Biochemist: What surface does the binder cover on this zinc ribbon domain-containing protein from Serratia?

Target: MIIFGKSSSKATDSYVKCPFCAEKINPEAIKCKHCASDVSVQLKSQKENKFSFYGFDHNLLISKDDGLSLNDGGVMDLANKIKSISKSNRDSYIFGEHQSDITYIKYKLPKAVQDEFVKKLKYWLTK

Starting minibinder: SLEELIKGEMTSETVEKIVDNLLNMSPDEILEAFFQVAEIKGTEAFHDVLQELVQRAKSEDLLKLAKSMKPTGDEERNYIIRETKKVIYRALN

The two are predicted to dock like this:
Amino acid sequence: MIIFGKSSSKATDSYVKCPFCAEKINPEAIKCKHCASDVSVQLKSQKENKFSFYGFDHNLLISKDDGLSLNDGGVMDLANKIKSISKSNRDSYIFGEHQSDITYIKYKLPKAVQDEFVKKLKYWLTK
Amino acid sequence: SLEELIKGEMTSETVEKIVDNLLNMSPDEILEAFFQVAEIKGTEAFHDVLQELVQRAKSEDLLKLAKSMKPTGDEERNYIIRETKKVIYRALN
């Protein structure tokens, strides 16, 4: 017999700004209640801009000059994207939060740069 | 030996050698090795071994491994099981 009701809520107490009038609207809105604009396409596009490990192009991590060495700026950009989707309260926990996904990306890189990638990613995740 | 590899320095070469051993083992033996790697060397080493195995093992063997793993009474070991299933199913998609 279940004694608990549901303890979690998916209610969205947050708002987004309407892309046309900048008033606060429900992130699930189809039409802005303030300016009557159809916002469904724009809000869907905002949701789709979240970083995902699944679609990440690992070639961004490799120097275009030689195709073999690590692109330091690419690693920094990846770290910032990972931070943007991270739930951790502290930067030092972010690497652990994403260990399987980071390891997945690591193994797409040439073996010669894999250890350097992890070291540099850890550095940028803490800045 | 596998035990000596796990207790030694966890380099990429060591990870490869560990997986050389795992490719010849049953699902239960592989899972026990994962527990040992995680408990002795930490979760980063476990994820390296898991990803190396996933890249080298046959899809049917990976599926057999994922399906064989059942929750335990140990939450740290259950983390290993959940992460193993996650990585295998992602690789098999």

Structural biologist: A helical patch, with target T103, Y104 and Y107 among polar and charged neighbours. Binder helices 4 and 6 cover most of it. All structures and binding changes here are computed, not observed.

Biochemist: Is the candidate with binder mutations Y79W, E83A and K86H predicted to be better, worse or tied?

Structural biologist: Far worse, with no reliable placement. In the parent, our best design so far, these helix 6 residues graze target Q99 (Y79), hydrogen-bond to target S100 (E83 and K86) and pair with target D101 (K86). Losing polar links may matter, but no mutation is isolated.

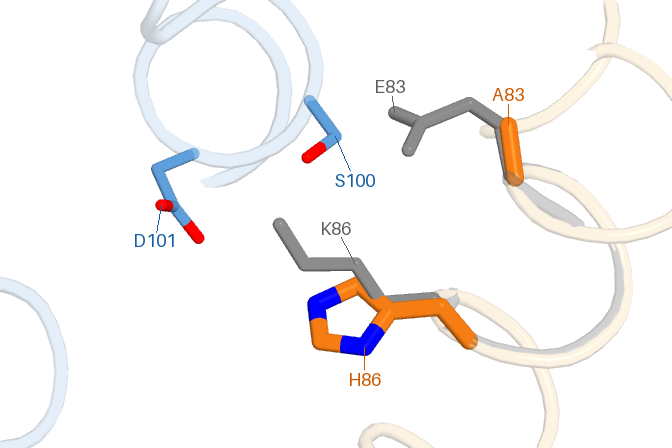
K86H and E83A overlaid on the parent's pose near target S100 and D101, with old side chains gray, new ones orange and target residues blue. Each close-up shows one of several predicted models, with close polar atoms joined by dashes; the discussion ignores those that don't recur across predictions.

Biochemist: Does Q51H, in helix 4, make a worse binder?

Structural biologist: Yes, predicted binding is worse. Glutamine rests against target T103 and Y107, and histidine adds Y104. Binder E52 gains a salt bridge to target K111, but K86 loses its S100 hydrogen bond. The ring may disturb the fit.

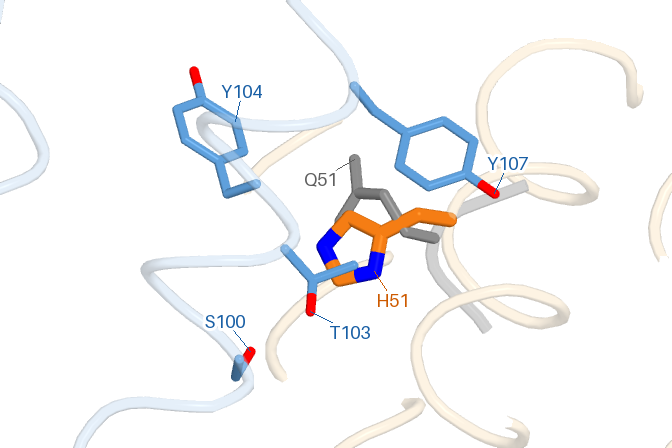
Q51H with target S100, T103, Y104 and Y107.

Biochemist: Would you expect E44Q, Q51E and E83R to destabilise the complex?

Structural biologist: Yes, severely, and the modelled placement becomes uncertain. E44Q removes the charge that pairs with target K122, Q51E puts a charge against target T103 and Y107, and E83R replaces a partner of S100. Any could contribute.

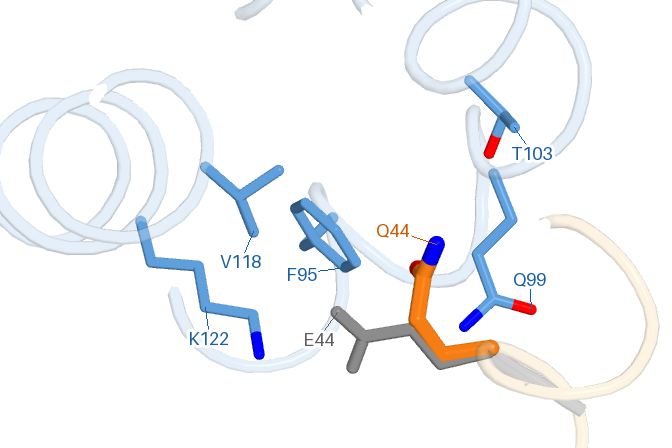
E44Q overlaid on the parent's pose near target F95 and K122.

Biochemist: Does Q51R favour binding or disfavour it?

Structural biologist: It strongly disfavours predicted binding, leaving no trustworthy pose. Arginine may be too large for glutamine's place against target T103 and Y107.

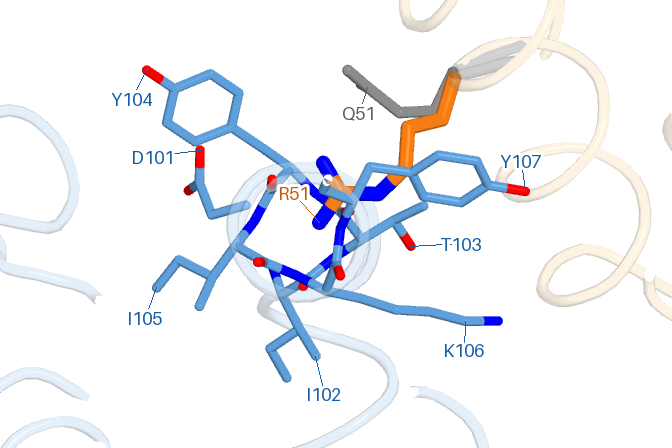
Q51R overlaid on the parent's pose near target T103, Y104 and Y107.

Biochemist: In deciding what to keep, should we expect R90H to bind worse?

Structural biologist: No, it should bind better, and it becomes the parent. Arginine in helix 6 pairs with target D101 and leans on Y104. Histidine gives up the salt bridge but touches both Y54 and Y104, suggesting that a compact ring suits these target tyrosines.

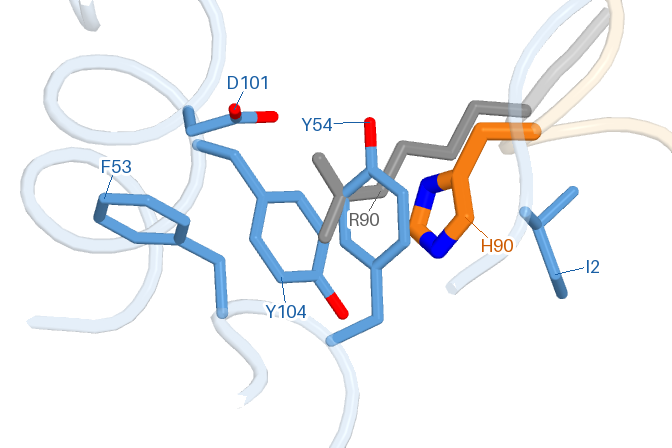
R90H with target Y54, D101 and Y104.

Biochemist: Would E76D change binding?

Structural biologist: Yes, it is predicted to be much weaker, without a dependable pose. E76, in helix 6, has no lasting target contact, so the contacts don't explain this.

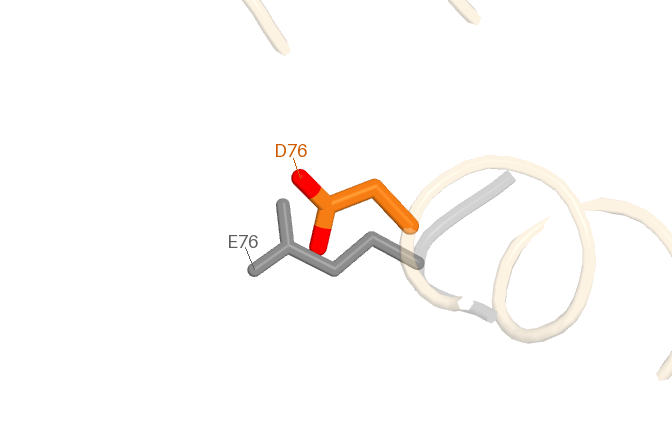
E76D, with no target residue near enough to draw.

Biochemist: Better, worse or a tie for E52Q?

Structural biologist: Worse, the prediction says. Glutamate in helix 4 only brushes target Y107, while glutamine settles against it. That closer contact doesn't account for the decline.

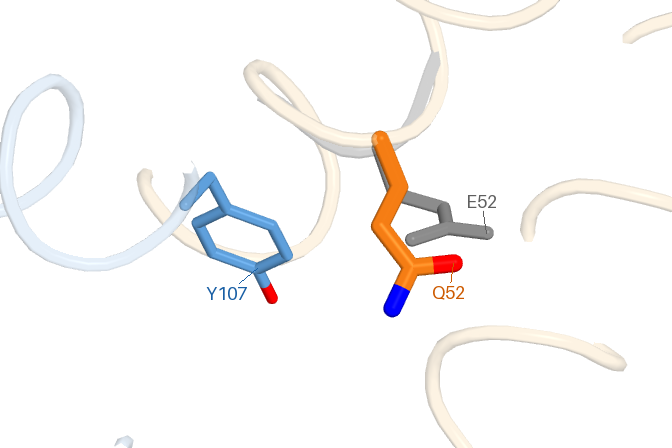
E52Q with target Y107, the parent overlaid on the new pose.

Biochemist: Is the binder worse after E44Y, E52R and E83Q?

Structural biologist: Yes, far worse in the model, which cannot place it reliably. Tyrosine cannot keep E44's salt bridge to target K122, and the residues beside target Y107 and S100 change too. Three acids disappear opposite a lysine-bearing patch, a plausible collective cost.

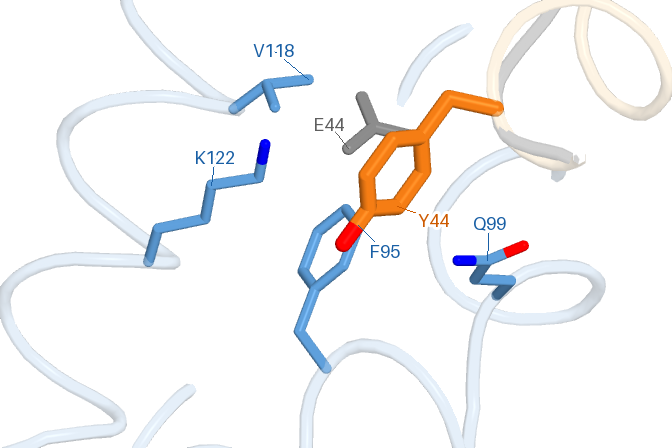
E44Y overlaid on the parent's pose near target F95 and K122.

Biochemist: Would T43W, Q55Y and H90I destabilise the complex?

Structural biologist: Yes, greatly, according to the prediction, and no convincing pose emerges. The parent's T43 hydrogen-bonds to target Q99, Q55 lies on Y107, and H90 meets Y54 and Y104. Added bulk or the lost histidine ring could be responsible.

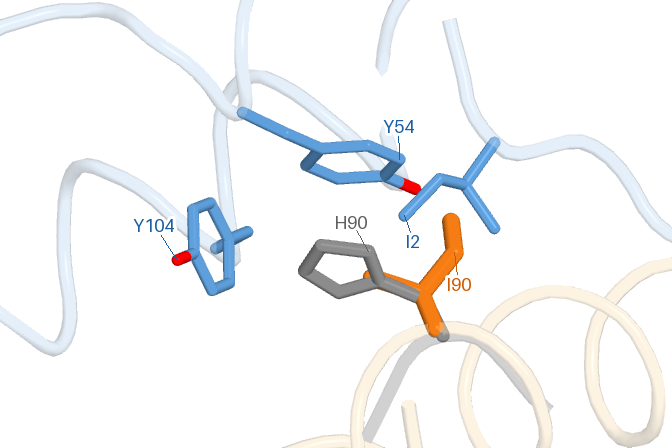
H90I overlaid on the parent's pose near target Y54 and Y104.

Biochemist: Do H47N, V87Q and Y89I favour binding?

Structural biologist: They heavily disfavour it in the model, leaving the placement unresolved. H47 sits against target Q99, S100 and T103, V87 skims S100, and Y89 has no regular target partner. Asparagine may fill H47's space poorly, though the effects cannot be separated.

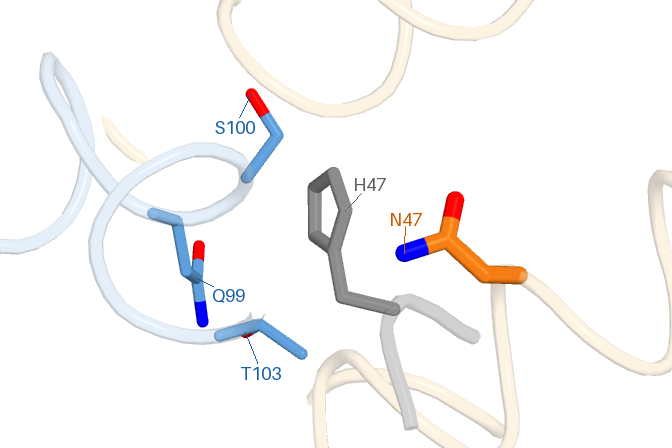
H47N with target Q99, S100 and T103.

Biochemist: Should the E16D candidate bind worse than the parent?

Structural biologist: No, predicted binding is about the same, so the parent stays. Either acid in helix 2 forms a salt bridge with target K111, whose flexible side chain probably accommodates the shorter reach.

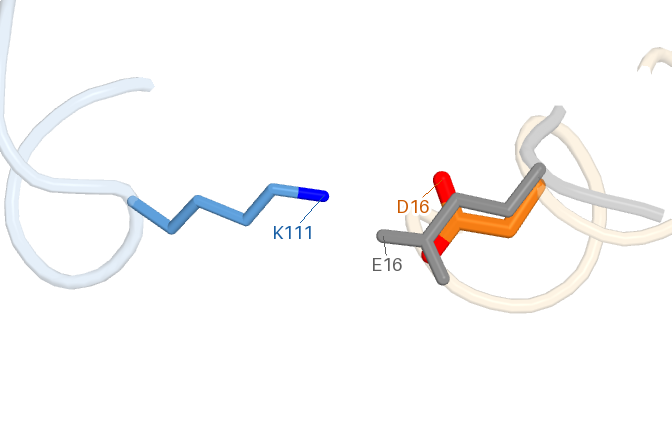
E16D with target K111.

Biochemist: Would N24K, E52Q and N93Q together change binding?

Structural biologist: Yes, it is predicted to strengthen, and all three carry forward. Q52 again lies against target Y107, while binder D48 loses a backbone hydrogen bond to that tyrosine. Positions 24, in helix 2, and 93, at the tail, make no persistent target contact before or after. Since E52Q alone does worse, one or both companions seem to matter, though the contacts don't show how.

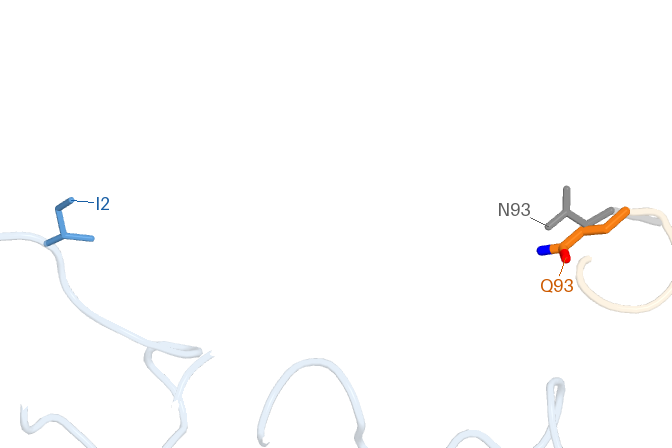
N93Q with target I2.

Biochemist: How would you tag Y79R: better, worse or tie?

Structural biologist: Worse, as predicted. Tyrosine lightly touches target G96 and Q99, and arginine keeps neither contact. The ring may help seat helix 6.

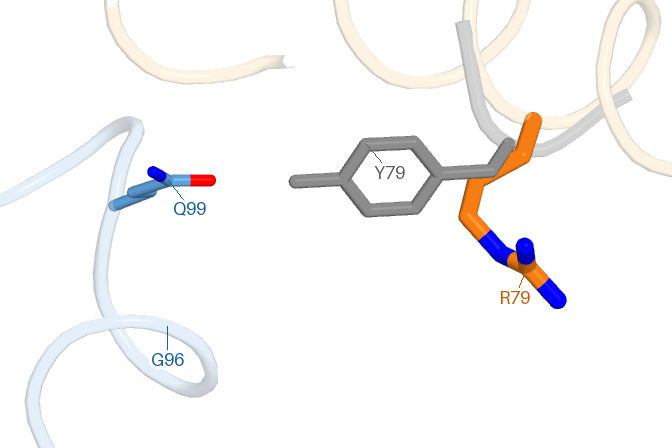
Y79R with target G96 and Q99.

Biochemist: Does Q55M leave us with a worse binder?

Structural biologist: No, predicted binding improves, making this the parent. Glutamine in helix 4 rests on target Y107 and hydrogen-bonds to its backbone. Methionine keeps only the packing, so a flexible, nonpolar chain against the ring seems worth more than that bond.

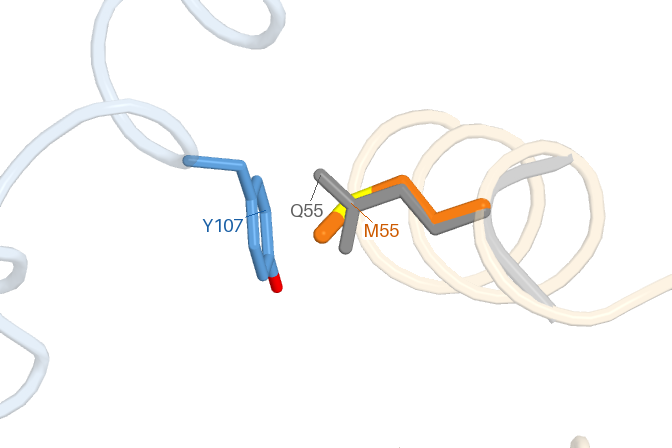
Q55M with target Y107, the previous parent overlaid on the new pose.

Biochemist: Do you expect E13D to destabilise the complex?

Structural biologist: No, modelled stability hardly changes, and we keep the parent. E13, in helix 2, has no stable target partner. Aspartate pairs with target K111 as binder E16 lets go, apparently trading one salt bridge for another.

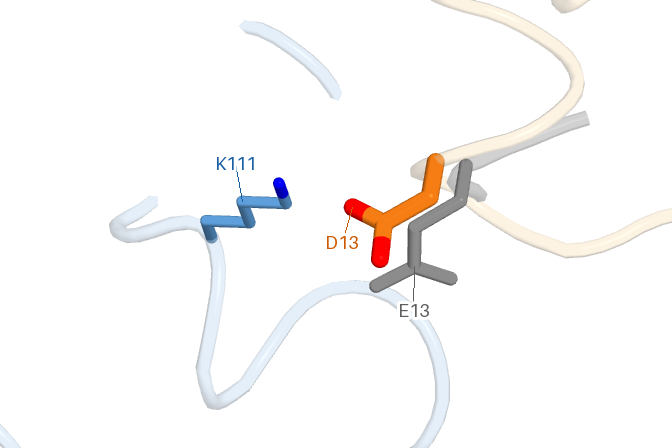
E13D with target K111.

Biochemist: Is Q51W favourable or unfavourable?

Structural biologist: Very unfavourable for predicted binding. Tryptophan keeps glutamine's contacts with target T103 and Y107, adds Y104 and hydrogen-bonds to the S100 backbone. Still, histidine, arginine and tryptophan all lose here, which suggests limited room whatever contacts they add.

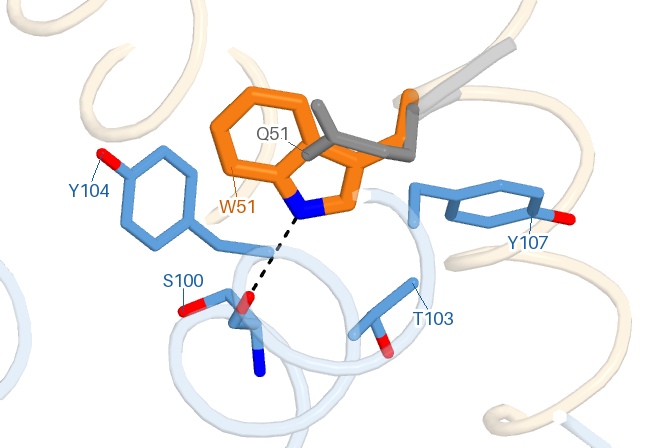
Q51W with target S100, T103, Y104 and Y107.

Biochemist: Should we expect D48I to bind worse than the parent?

Structural biologist: Yes, far worse, with no credible modelled pose. Aspartate in helix 4 pairs with target K106, and both touches and hydrogen-bonds to Y107. Isoleucine's side chain can make neither polar link, probably leaving those groups without a partner.

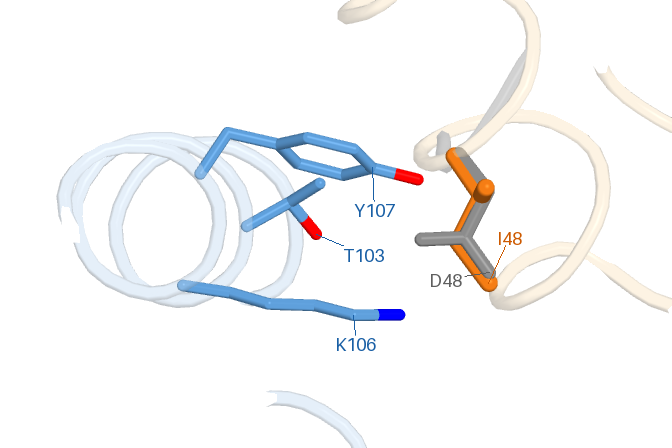
D48I overlaid on the parent's pose near target K106 and Y107.

Biochemist: Would N21Y make any difference to binding?

Structural biologist: Essentially none is predicted, although the pose moves. Neither residue at this helix 2 position holds a target contact, and the parent stays.

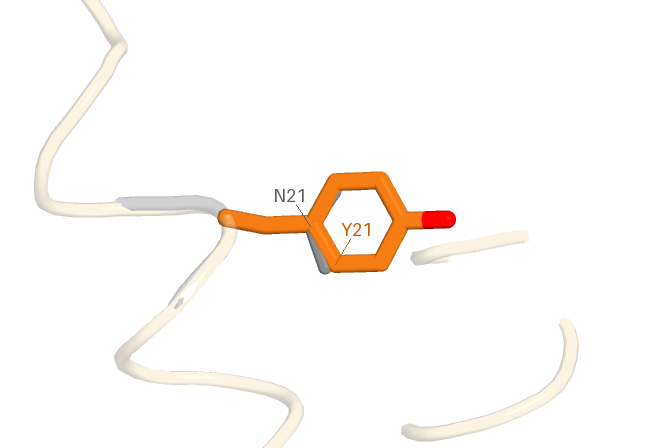
N21Y, with no target residue near enough to draw.

Biochemist: Which design is best overall?

Structural biologist: The one carrying N24K, E52Q, Q55M, R90H and N93Q. It is predicted to bind far better than the start, with a confidently modelled interface.

Final binder: SLEELIKGEMTSETVEKIVDNLLKMSPDEILEAFFQVAEIKGTEAFHDVLQQLVMRAKSEDLLKLAKSMKPTGDEERNYIIRETKKVIYHALQ

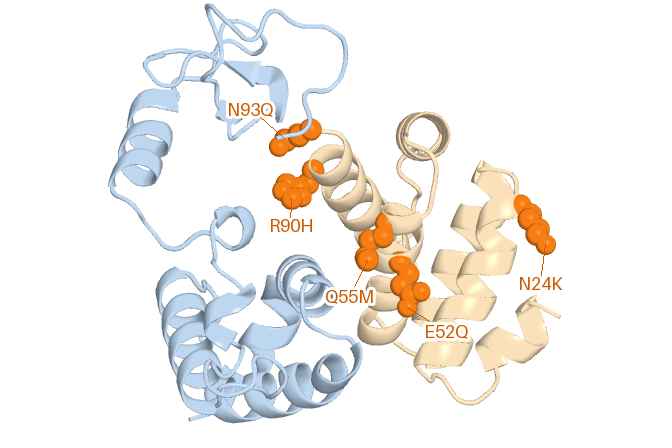
The final complex, target pale blue and binder pale orange, with side chains that differ from the start as orange spheres.

Biochemist: So what does this target want from a binder?

Structural biologist: The predictions favour an acid at binder position 48 for target K106, a modest glutamine at 51 against T103 and Y107, methionine at 55 on Y107, and histidine at 90 against Y54 and Y104. Binder Q52 also meets Y107, but comes out ahead only alongside N24K and N93Q. Target K111 seems content with an acid at 16 or 13.

The best design also retains T43 for target Q99, E44 for F95 and K122, H47 against Q99, S100 and T103, E83 for S100, and K86 for S100 and D101. These change only in groups, so their individual importance is less certain.

The predictions argue against bulk at binder position 51, isoleucine at 48, arginine at 79 and aspartate at 76. Extra contacts alone do not reliably improve predicted binding.